A lone tryptophan sits in a loop of our target, a PRC-barrel domain-containing protein from Pseudohalioglobus lutimaris. Facing it is the binder, a 125-residue nanobody. Every structure here, and every gain, loss or draw, is a computed estimate rather than a measurement.

Target: MYLMKKQQPVVTSITRARFPQKRKLLGLRGRQLGDVECCGIDLRSGEVKYIELTTPGQNIRIAWCRVGIDEPSGAFRLLGDAGYN

Starting binder: QVQLQESGGGLVQAGGSLRLSCAASGHTSIIATMGWFRQAPGKEREFVGAILPDFGYTSYADSVKDRFTISRDNAKNTVYLEMNNLKPEDTAVYYCAANGRYSLSALGPSDYKYWGQGTQVTVSS

Computed backbone of the complex, before any changes:
């Protein structure tokens, strides 16, 4: 259990961080869905918990468990049906 | 693929300092975590510390905490291990390693896919 010691209230350790270079997000069939500039990282484990797909409006969070790496390109890729065209 | 090359090892007196470098080349965009390990004669390879190069977050083994610092220069695809207040028990071959997963909790050698050939650090008393 990650609960904090008694010296502080329970605080989320997820921090929003910016990638040094933006990454592409690909759909299931290789369609480019857009750019990823930021993610959420759990600072206790150093694990990414979500990425943000950049949009003109509010960015879209995508859980890391739904994201893979397209090894030939180095891009992020959605795993399974994400509901985007 | 990914190639890792350590440098900067050598002989140093106890209490001294040394800085190791690990240059990454090849398909470096897939590297999410870089780690340092060490292996003393007759012992198993042990975790020293790790960094997420994209973000600069680090973690360290308790035995080196407050004496060792990991940093990076992303323009050179290089991470560094700055070792201060060196002790004879720090004598080992130091290895750089890399993994495609983001994790500062990856403490075992089996968590890392890519390895350098190692550089010797010898601390004399």
């Amino acid at each position: 259990m990650y609960l904090m010691k008694k010296q502080q209230p329970v605080v989320t350790s997820i921090t929003r961080a910016r990638f040094p270079q933006k990454r592409k997000l690909l759909g299931l069939r290789g369609r480019q869905l857009g750019d990823v500039e930021c993610c959420g990282i759990d600072l206790r484990s150093g694990e990414v918990k979500y990425i943000e797909l950049t949009t003109p409006g509010q960015n879209i969070r995508i859980a890391w468990c739904r994201v893979g790496i397209d090894e030939p390109s180095g891009a992020f890729r959605l795993l399974g049906d994400a509901g985007y065209n | 693929q990914v190639q890792l090359q350590e440098s900067g090892g050598g002989l140093v007196q106890a209490g001294g300092s040394l800085r190791l470098s690990c240059a990454a080349s090849g398909h470096t965009s897939i590297i999410a975590t870089m780690g340092w390990f060490r292996q003393a004669p007759g012992k198993e390879r042990e975790f020293v510390g790790a960094i997420l190069p994209d973000f600069g977050y680090t973690s360290y083994a308790d035995s080196v905490k407050d004496r060792f610092t990991i940093s990076r220069d992303n323009a050179k695809n290089t991470v560094y291990l700055e070792m201060n207040n060196l002790k004879p028990e720090d004598t080992a071959v130091y290895y750089c390693a890399a993994n495609g997963r983001y994790s500062l909790s990856a403490l075992g050698p089996s968590d890392y896919k890519y390895w350098g050939q190692g550089t010797q650090v010898t601390v004399s008393s």

Numbering runs sequentially along each chain, not by an antibody scheme. All mutations are in the binder, and each design is made from and compared with the running best, initially the starting binder.

Would p.Ser29Glu, p.Tyr102Ile and p.Leu104Asn hurt binding? In CDR1, Ser29 grazes target Arg23 and Gly74. In CDR3, Tyr102 rests on target Val48 and Trp64, while Leu104 lies against target Gly46 and hydrogen-bonds to target Ser45, backbone to backbone.

Prediction: Yes, badly. No reliable pose emerges. Losing an aromatic ring and a greasy leucine together may strip away too much packing.

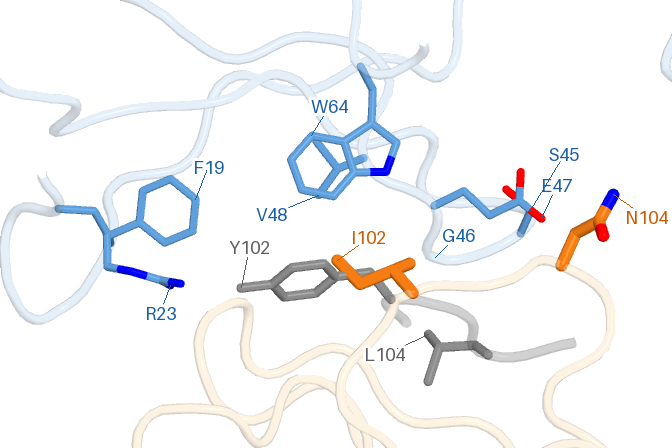
Mutations p.Tyr102Ile and p.Leu104Asn overlaid on the earlier pose, old side chains gray and new orange, with target residues including Gly46, Val48 and Trp64 in blue. The close-ups each come from a single predicted structure, whose polar contacts are dashed; the description keeps to bonds found in a majority of the models.

How would you characterise p.Ser29Phe, p.Arg101Pro and p.Tyr102Phe? Ser29 and Tyr102 sit as before, and Arg101 in CDR3 has no lasting partner.

Prediction: Very unfavourable, with no dependable placement. Proline could distort CDR3, or a ring could crowd position 29; we cannot separate these.

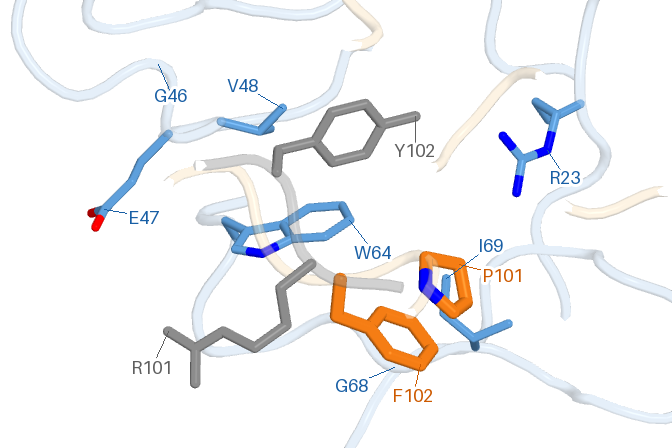
Mutations p.Tyr102Phe and p.Arg101Pro overlaid on the earlier pose near target Glu47, Val48 and Trp64.

Might you tell me whether p.Ser105Arg makes a weaker binder? This CDR3 serine only brushes target Arg44 and Ser45.

Prediction: Not weaker; stronger, in fact. Arg105 packs against target Ser45, probably because its longer side chain reaches that loop better. This becomes the running best.

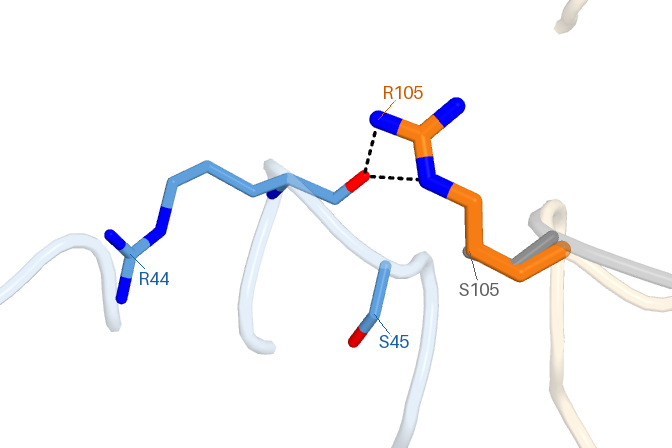
Mutation p.Ser105Arg beside target Arg44 and Ser45.

Any benefit from p.Ser29Phe with p.Tyr102Phe? Ser29 skims target Arg23, Ser73 and Gly74, and Tyr102 covers target Val48 and Trp64.

Prediction: None; the pair is a severe liability. The pose is uncertain even without the proline. Either added bulk at 29 or the missing hydroxyl at 102 could be responsible.

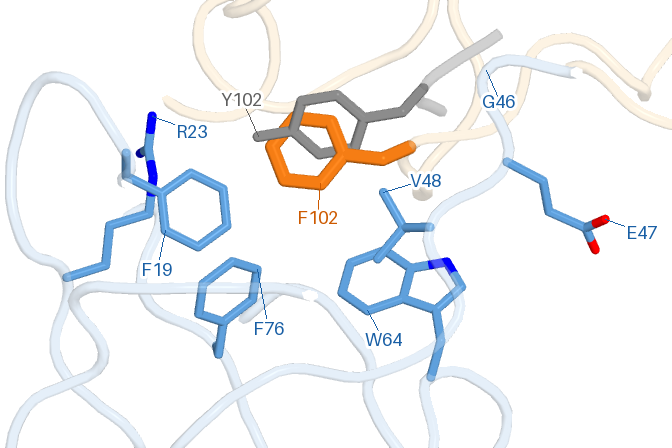
Mutation p.Tyr102Phe near target Val48, Trp64 and Phe76.

Tighter or looser after p.Ser29Arg and p.Phe55Leu? Ser29 makes the same glancing contacts, while Phe55 in CDR2 nestles among target Ala17, Phe19, Cys39 and Ile41.

Prediction: Much looser. Arg29 meets target Gly74, but Leu55 keeps only target Phe19 and Cys39, suggesting that it underfills this hydrophobic patch. Binder His27 also loses its hydrogen bond to target Glu71, and binder Asp54 leaves target Pro20.

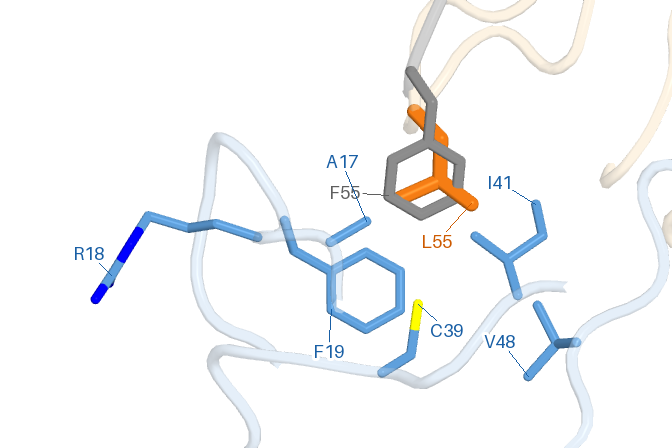
Mutation p.Phe55Leu among target Ala17, Phe19, Cys39 and Ile41.

Would p.His27Val, p.Phe55Tyr and p.Ser103Thr hurt? His27 in CDR1 bonds to the backbone of target Glu71, Phe55 fills its patch, and Ser103 in CDR3 lightly touches target Ser45, Gly46 and Glu47.

Prediction: Yes, greatly, and no credible complex forms. Valine's side chain cannot hydrogen-bond, and tyrosine brings a hydroxyl into greasy surroundings; either might contribute.

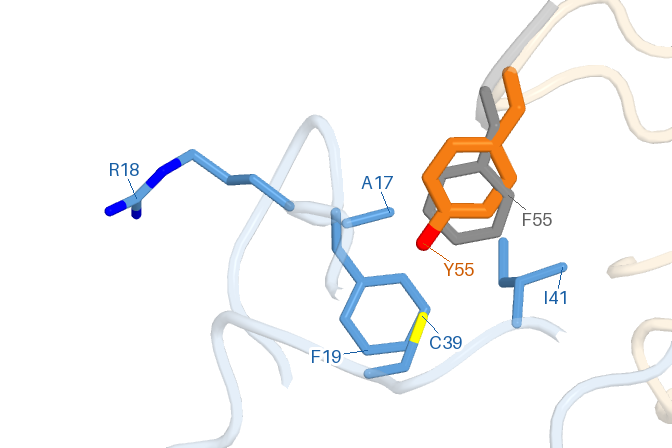
Mutation p.Phe55Tyr near target Ala17, Phe19, Cys39 and Ile41.

How would you characterise p.Ser103His alone? The serine just skirts target Ser45, Gly46 and Glu47.

Prediction: Unfavourable; binding suffers. His103 packs against target Glu47 and binder Lys113 gains a salt bridge to target Glu71, but the pose shifts. Perhaps the ring fits only by displacing the binder, so new contacts need not mean progress.

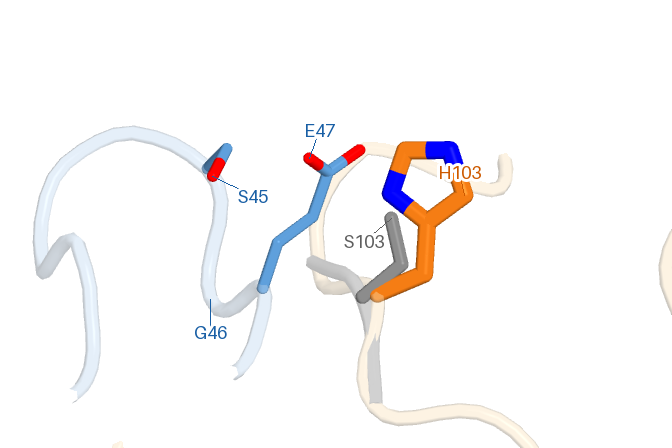
Mutation p.Ser103His by target Ser45, Gly46 and Glu47, with the old binder overlaid on the new pose.

I wonder, does p.Ala106Lys weaken binding? This CDR3 alanine has no regular contact with the target.

Prediction: Not weaker, just about equivalent. Lysine finds no partner either, presumably remaining in solvent. The running best keeps alanine.

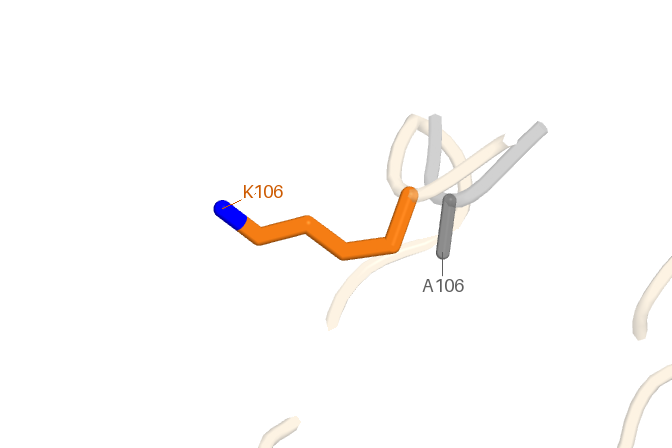
Mutation p.Ala106Lys, with no target residue close enough to draw.

Any benefit from p.Ile30Ser, p.Tyr57Ile and p.Tyr102Phe? Ile30 in CDR1 grazes target Ile69, Glu71 and Gly74; Tyr57 in CDR2 leans on target Ile41 and Leu43; Tyr102 lies on target Val48 and Trp64.

Prediction: Yes, a benefit, and all three enter the running best. Ser30 settles against target Glu71, Ile57 retains target Leu43, and Phe102 keeps both partners. Target Glu71 loses its bond to binder His27 but gains a salt bridge from binder Lys113 and a hydrogen bond from binder Tyr114. Binder Leu104 adds packing on target Ser45.

A small polar residue may suit the glutamate's surroundings, though credit is shared. Since Phe102 is tolerated here, Phe29 becomes the likelier culprit in the earlier pair.

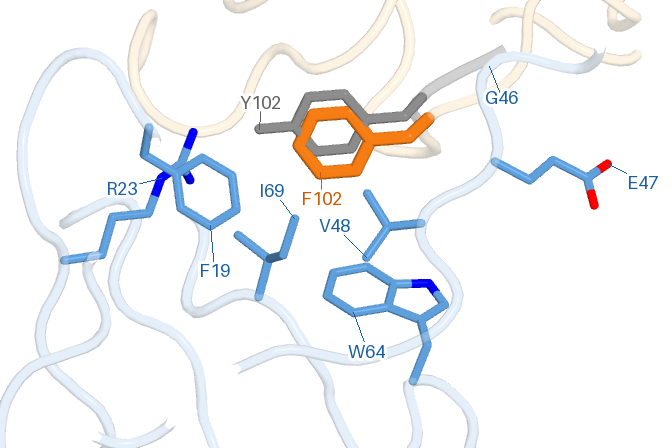
Mutation p.Tyr102Phe near target Phe19, Val48 and Trp64.

Tighter or looser after p.His27Asn, p.Arg101Trp and p.Phe102Tyr? His27 now rests on target Glu71 and Pro72, Arg101 forms a salt bridge with target Glu47, and Phe102 covers target Val48 and Trp64.

Prediction: Far looser. Asn27 bonds to the backbone of target Glu71 and Tyr102 adds target Glu47, but Trp101 merely brushes target Trp64. Binder Ser30 trades target Glu71 for Ile69, while binder Ile57 and Leu104 lose some packing. Replacing a charge pair with a poorly seated ring plausibly contributes.

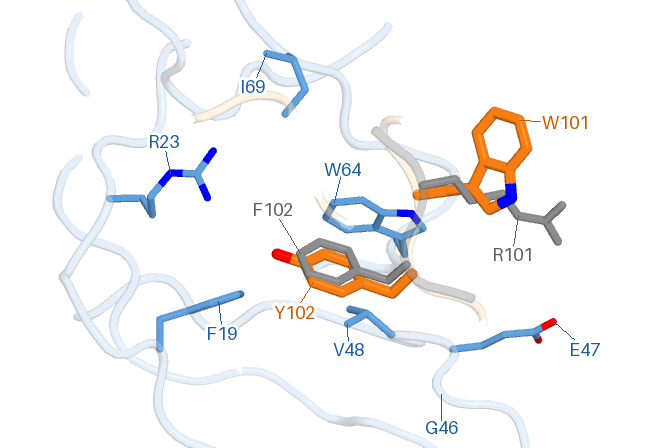
Mutations p.Phe102Tyr and p.Arg101Trp near target Glu47, Val48 and Trp64.

Would p.Asp54Glu, p.Phe55Tyr and p.Leu104Gln hurt? Asp54 in CDR2 touches target Pro20 and pairs with target Arg23, Phe55 occupies its hydrophobic patch, and Leu104 holds target Ser45 and Gly46.

Prediction: Yes, severely, leaving no trustworthy pose. Glutamate keeps the charge but lengthens the reach, and the other two add polarity where nonpolar groups sat. Any could be at fault.

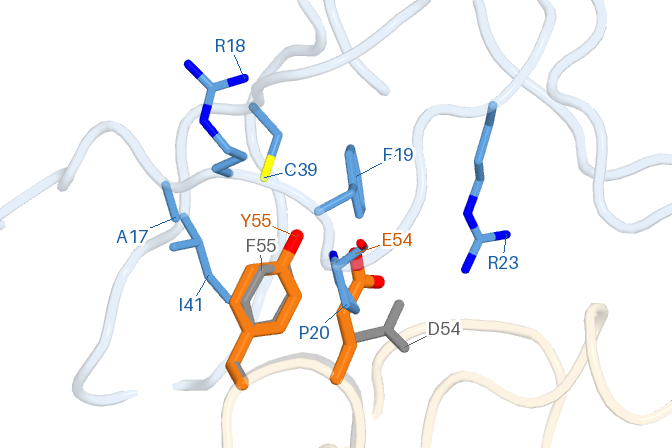
Mutations p.Phe55Tyr and p.Asp54Glu overlaid on the earlier pose near target Phe19, Pro20 and Arg23.

How would you characterise p.Leu104Tyr? The leucine hugs target Ser45 and Gly46, with a backbone hydrogen bond to the former.

Prediction: Strongly unfavourable. This mutation alone leaves the binder without a convincing placement. With asparagine and glutamine also appearing in poor designs, leucine's shape and nonpolar character both seem to matter.

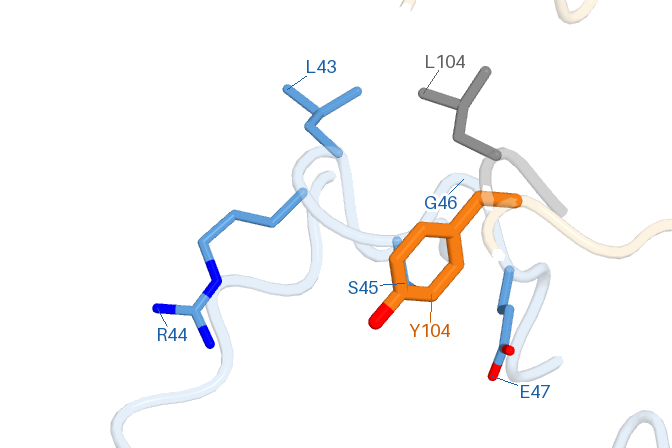
Mutation p.Leu104Tyr overlaid on the earlier pose beside target Arg44, Ser45 and Gly46.

Could you say whether p.Arg101His and p.Phe102Ser weaken binding? Arg101 pairs with target Glu47, and Phe102 sits on target Val48 and Trp64.

Prediction: Yes, a far weaker binder, with no settled pose. Histidine is shorter and mostly neutral, and serine covers little hydrophobic surface, so both interactions probably suffer.

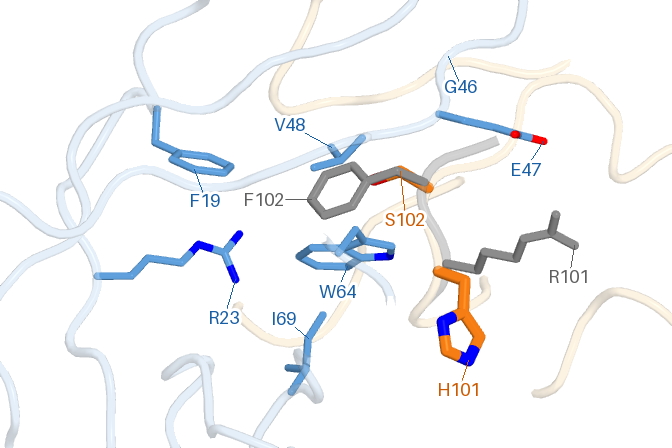
Mutations p.Phe102Ser and p.Arg101His overlaid on the earlier pose near target Glu47, Val48 and Trp64.

Any benefit from p.Ala32Asn and p.Gly100Ser? Ala32 in CDR1 has no consistent partner, and Gly100 in CDR3 scarcely reaches target Ile69.

Prediction: Yes, a gain, and the pair joins the running best. Asn32 hydrogen-bonds to target Arg23, while Ser100 packs against target Ile69 and bonds to target Glu71. Binder Ser30 gains a bond to that glutamate's backbone, and binder Phe102 reaches target Phe76, although binder Ser29 and Tyr114 lose hydrogen bonds. Compact polar groups appear to satisfy nearby charges without crowding.

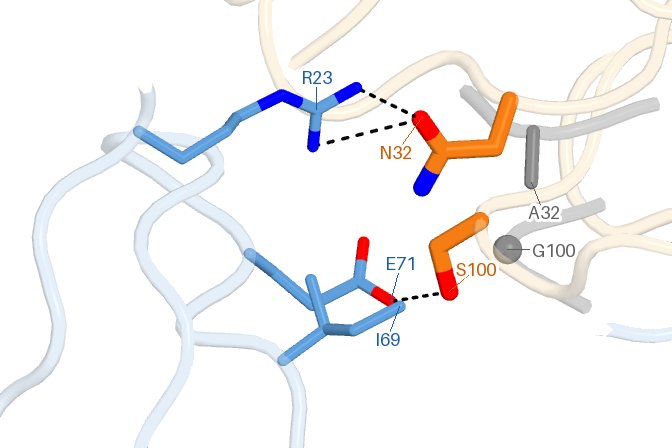
Mutations p.Gly100Ser and p.Ala32Asn with target Arg23, Ile69 and Glu71.

Tighter or looser after p.Ser29Gly and p.Phe102Leu? Ser29 still skims target Arg23, Ser73 and Gly74; Phe102 now spans target Phe19, Val48, Trp64 and Phe76.

Prediction: Much looser. Gly29 makes little contact, and Leu102 misses both target phenylalanines, suggesting that it cannot stand in for a ring. Binder Leu104 loses its hold on target Ser45 and binder Ile57 on target Leu43, while binder Arg105 and Tyr114 pick up contacts.

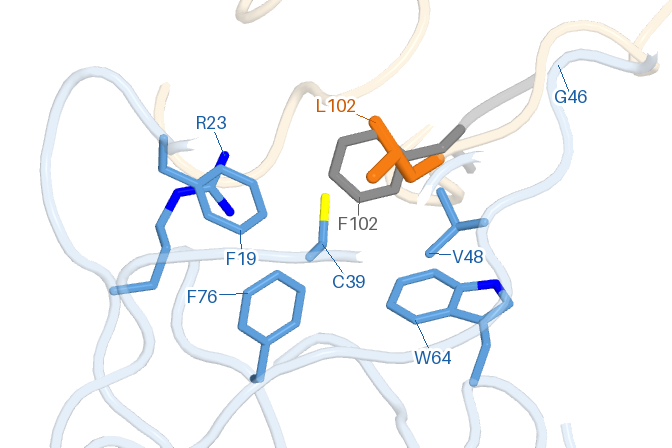
Mutation p.Phe102Leu among target Phe19, Val48, Trp64 and Phe76.

Would p.Ser100Tyr and p.Phe102Gly hurt? Ser100 engages target Ile69 and Glu71, and Phe102 fills the cluster around target Trp64.

Prediction: Yes, heavily, and no clear pose results. Glycine probably leaves the cluster empty, while tyrosine may overfill the serine's space.

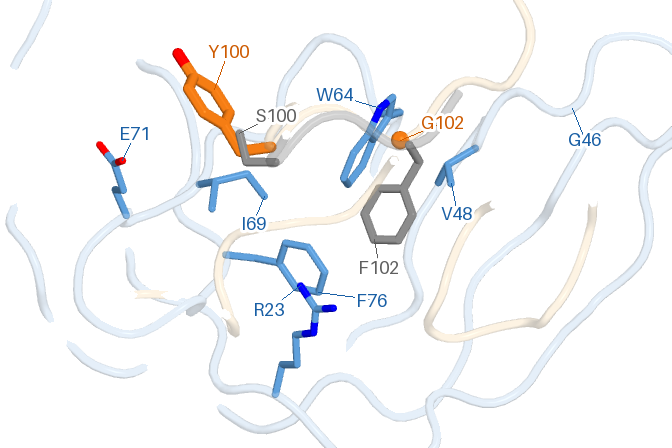
Mutations p.Phe102Gly and p.Ser100Tyr overlaid on the earlier pose near target Trp64, Ile69 and Glu71.

How would you characterise p.Asn32Ala with p.Ser103His? Asn32 bonds to target Arg23, and Ser103 brushes target Ser45, Gly46 and Glu47.

Prediction: Very unfavourable. Ala32 gives up the bond, His103 adds no firm contact, and binder Phe102 leaves target Phe76, though binder His27 and Tyr114 regain target Glu71. The lost bond may compound the cost histidine showed alone.

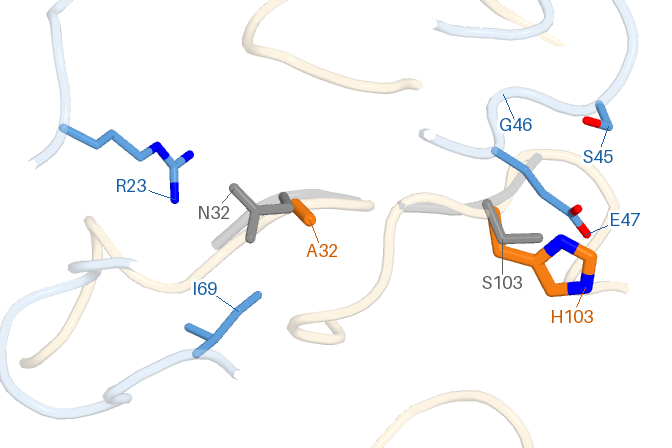
Mutations p.Ser103His and p.Asn32Ala near target Arg23, Ser45, Gly46 and Glu47.

The overall best carries p.Ile30Ser, p.Ala32Asn, p.Tyr57Ile, p.Gly100Ser, p.Tyr102Phe and p.Ser105Arg. It is predicted to bind far better than the starting binder, with a confidently modelled interface.

Final binder: QVQLQESGGGLVQAGGSLRLSCAASGHTSSINTMGWFRQAPGKEREFVGAILPDFGITSYADSVKDRFTISRDNAKNTVYLEMNNLKPEDTAVYYCAANSRFSLRALGPSDYKYWGQGTQVTVSS

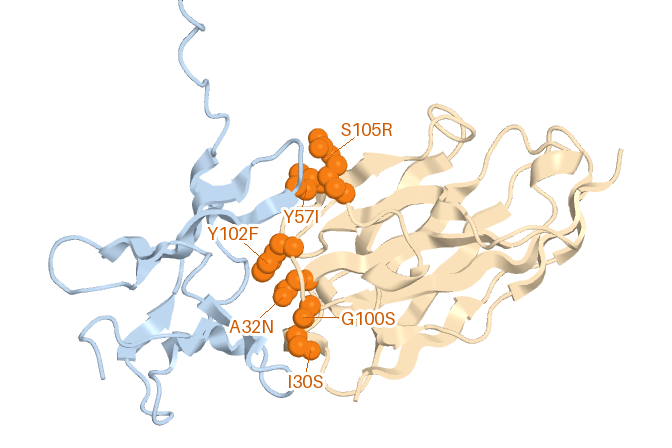
The final complex, target pale blue and binder pale orange, with side chains that differ from the start as orange spheres.

So what does this target want? The predictions favor two aromatic anchors on the binder: Phe55 against target Ala17, Phe19, Cys39 and Ile41, and Phe102 against target Phe19, Val48, Trp64 and Phe76. They favor Leu104 along target Ser45 and Gly46, supported by the long side chain of binder Arg105. Around these, the target's charges need partners: binder Asn32 and Asp54 for target Arg23, and binder Ser30, Ser100 and Lys113 for target Glu71.

The predictions argue most directly against tyrosine at binder position 104 and histidine at 103, each tested alone. Combined mutations also caution against replacing binder Ser29, Phe55 or Arg101, putting bulk at 100, or giving up the ring at 102.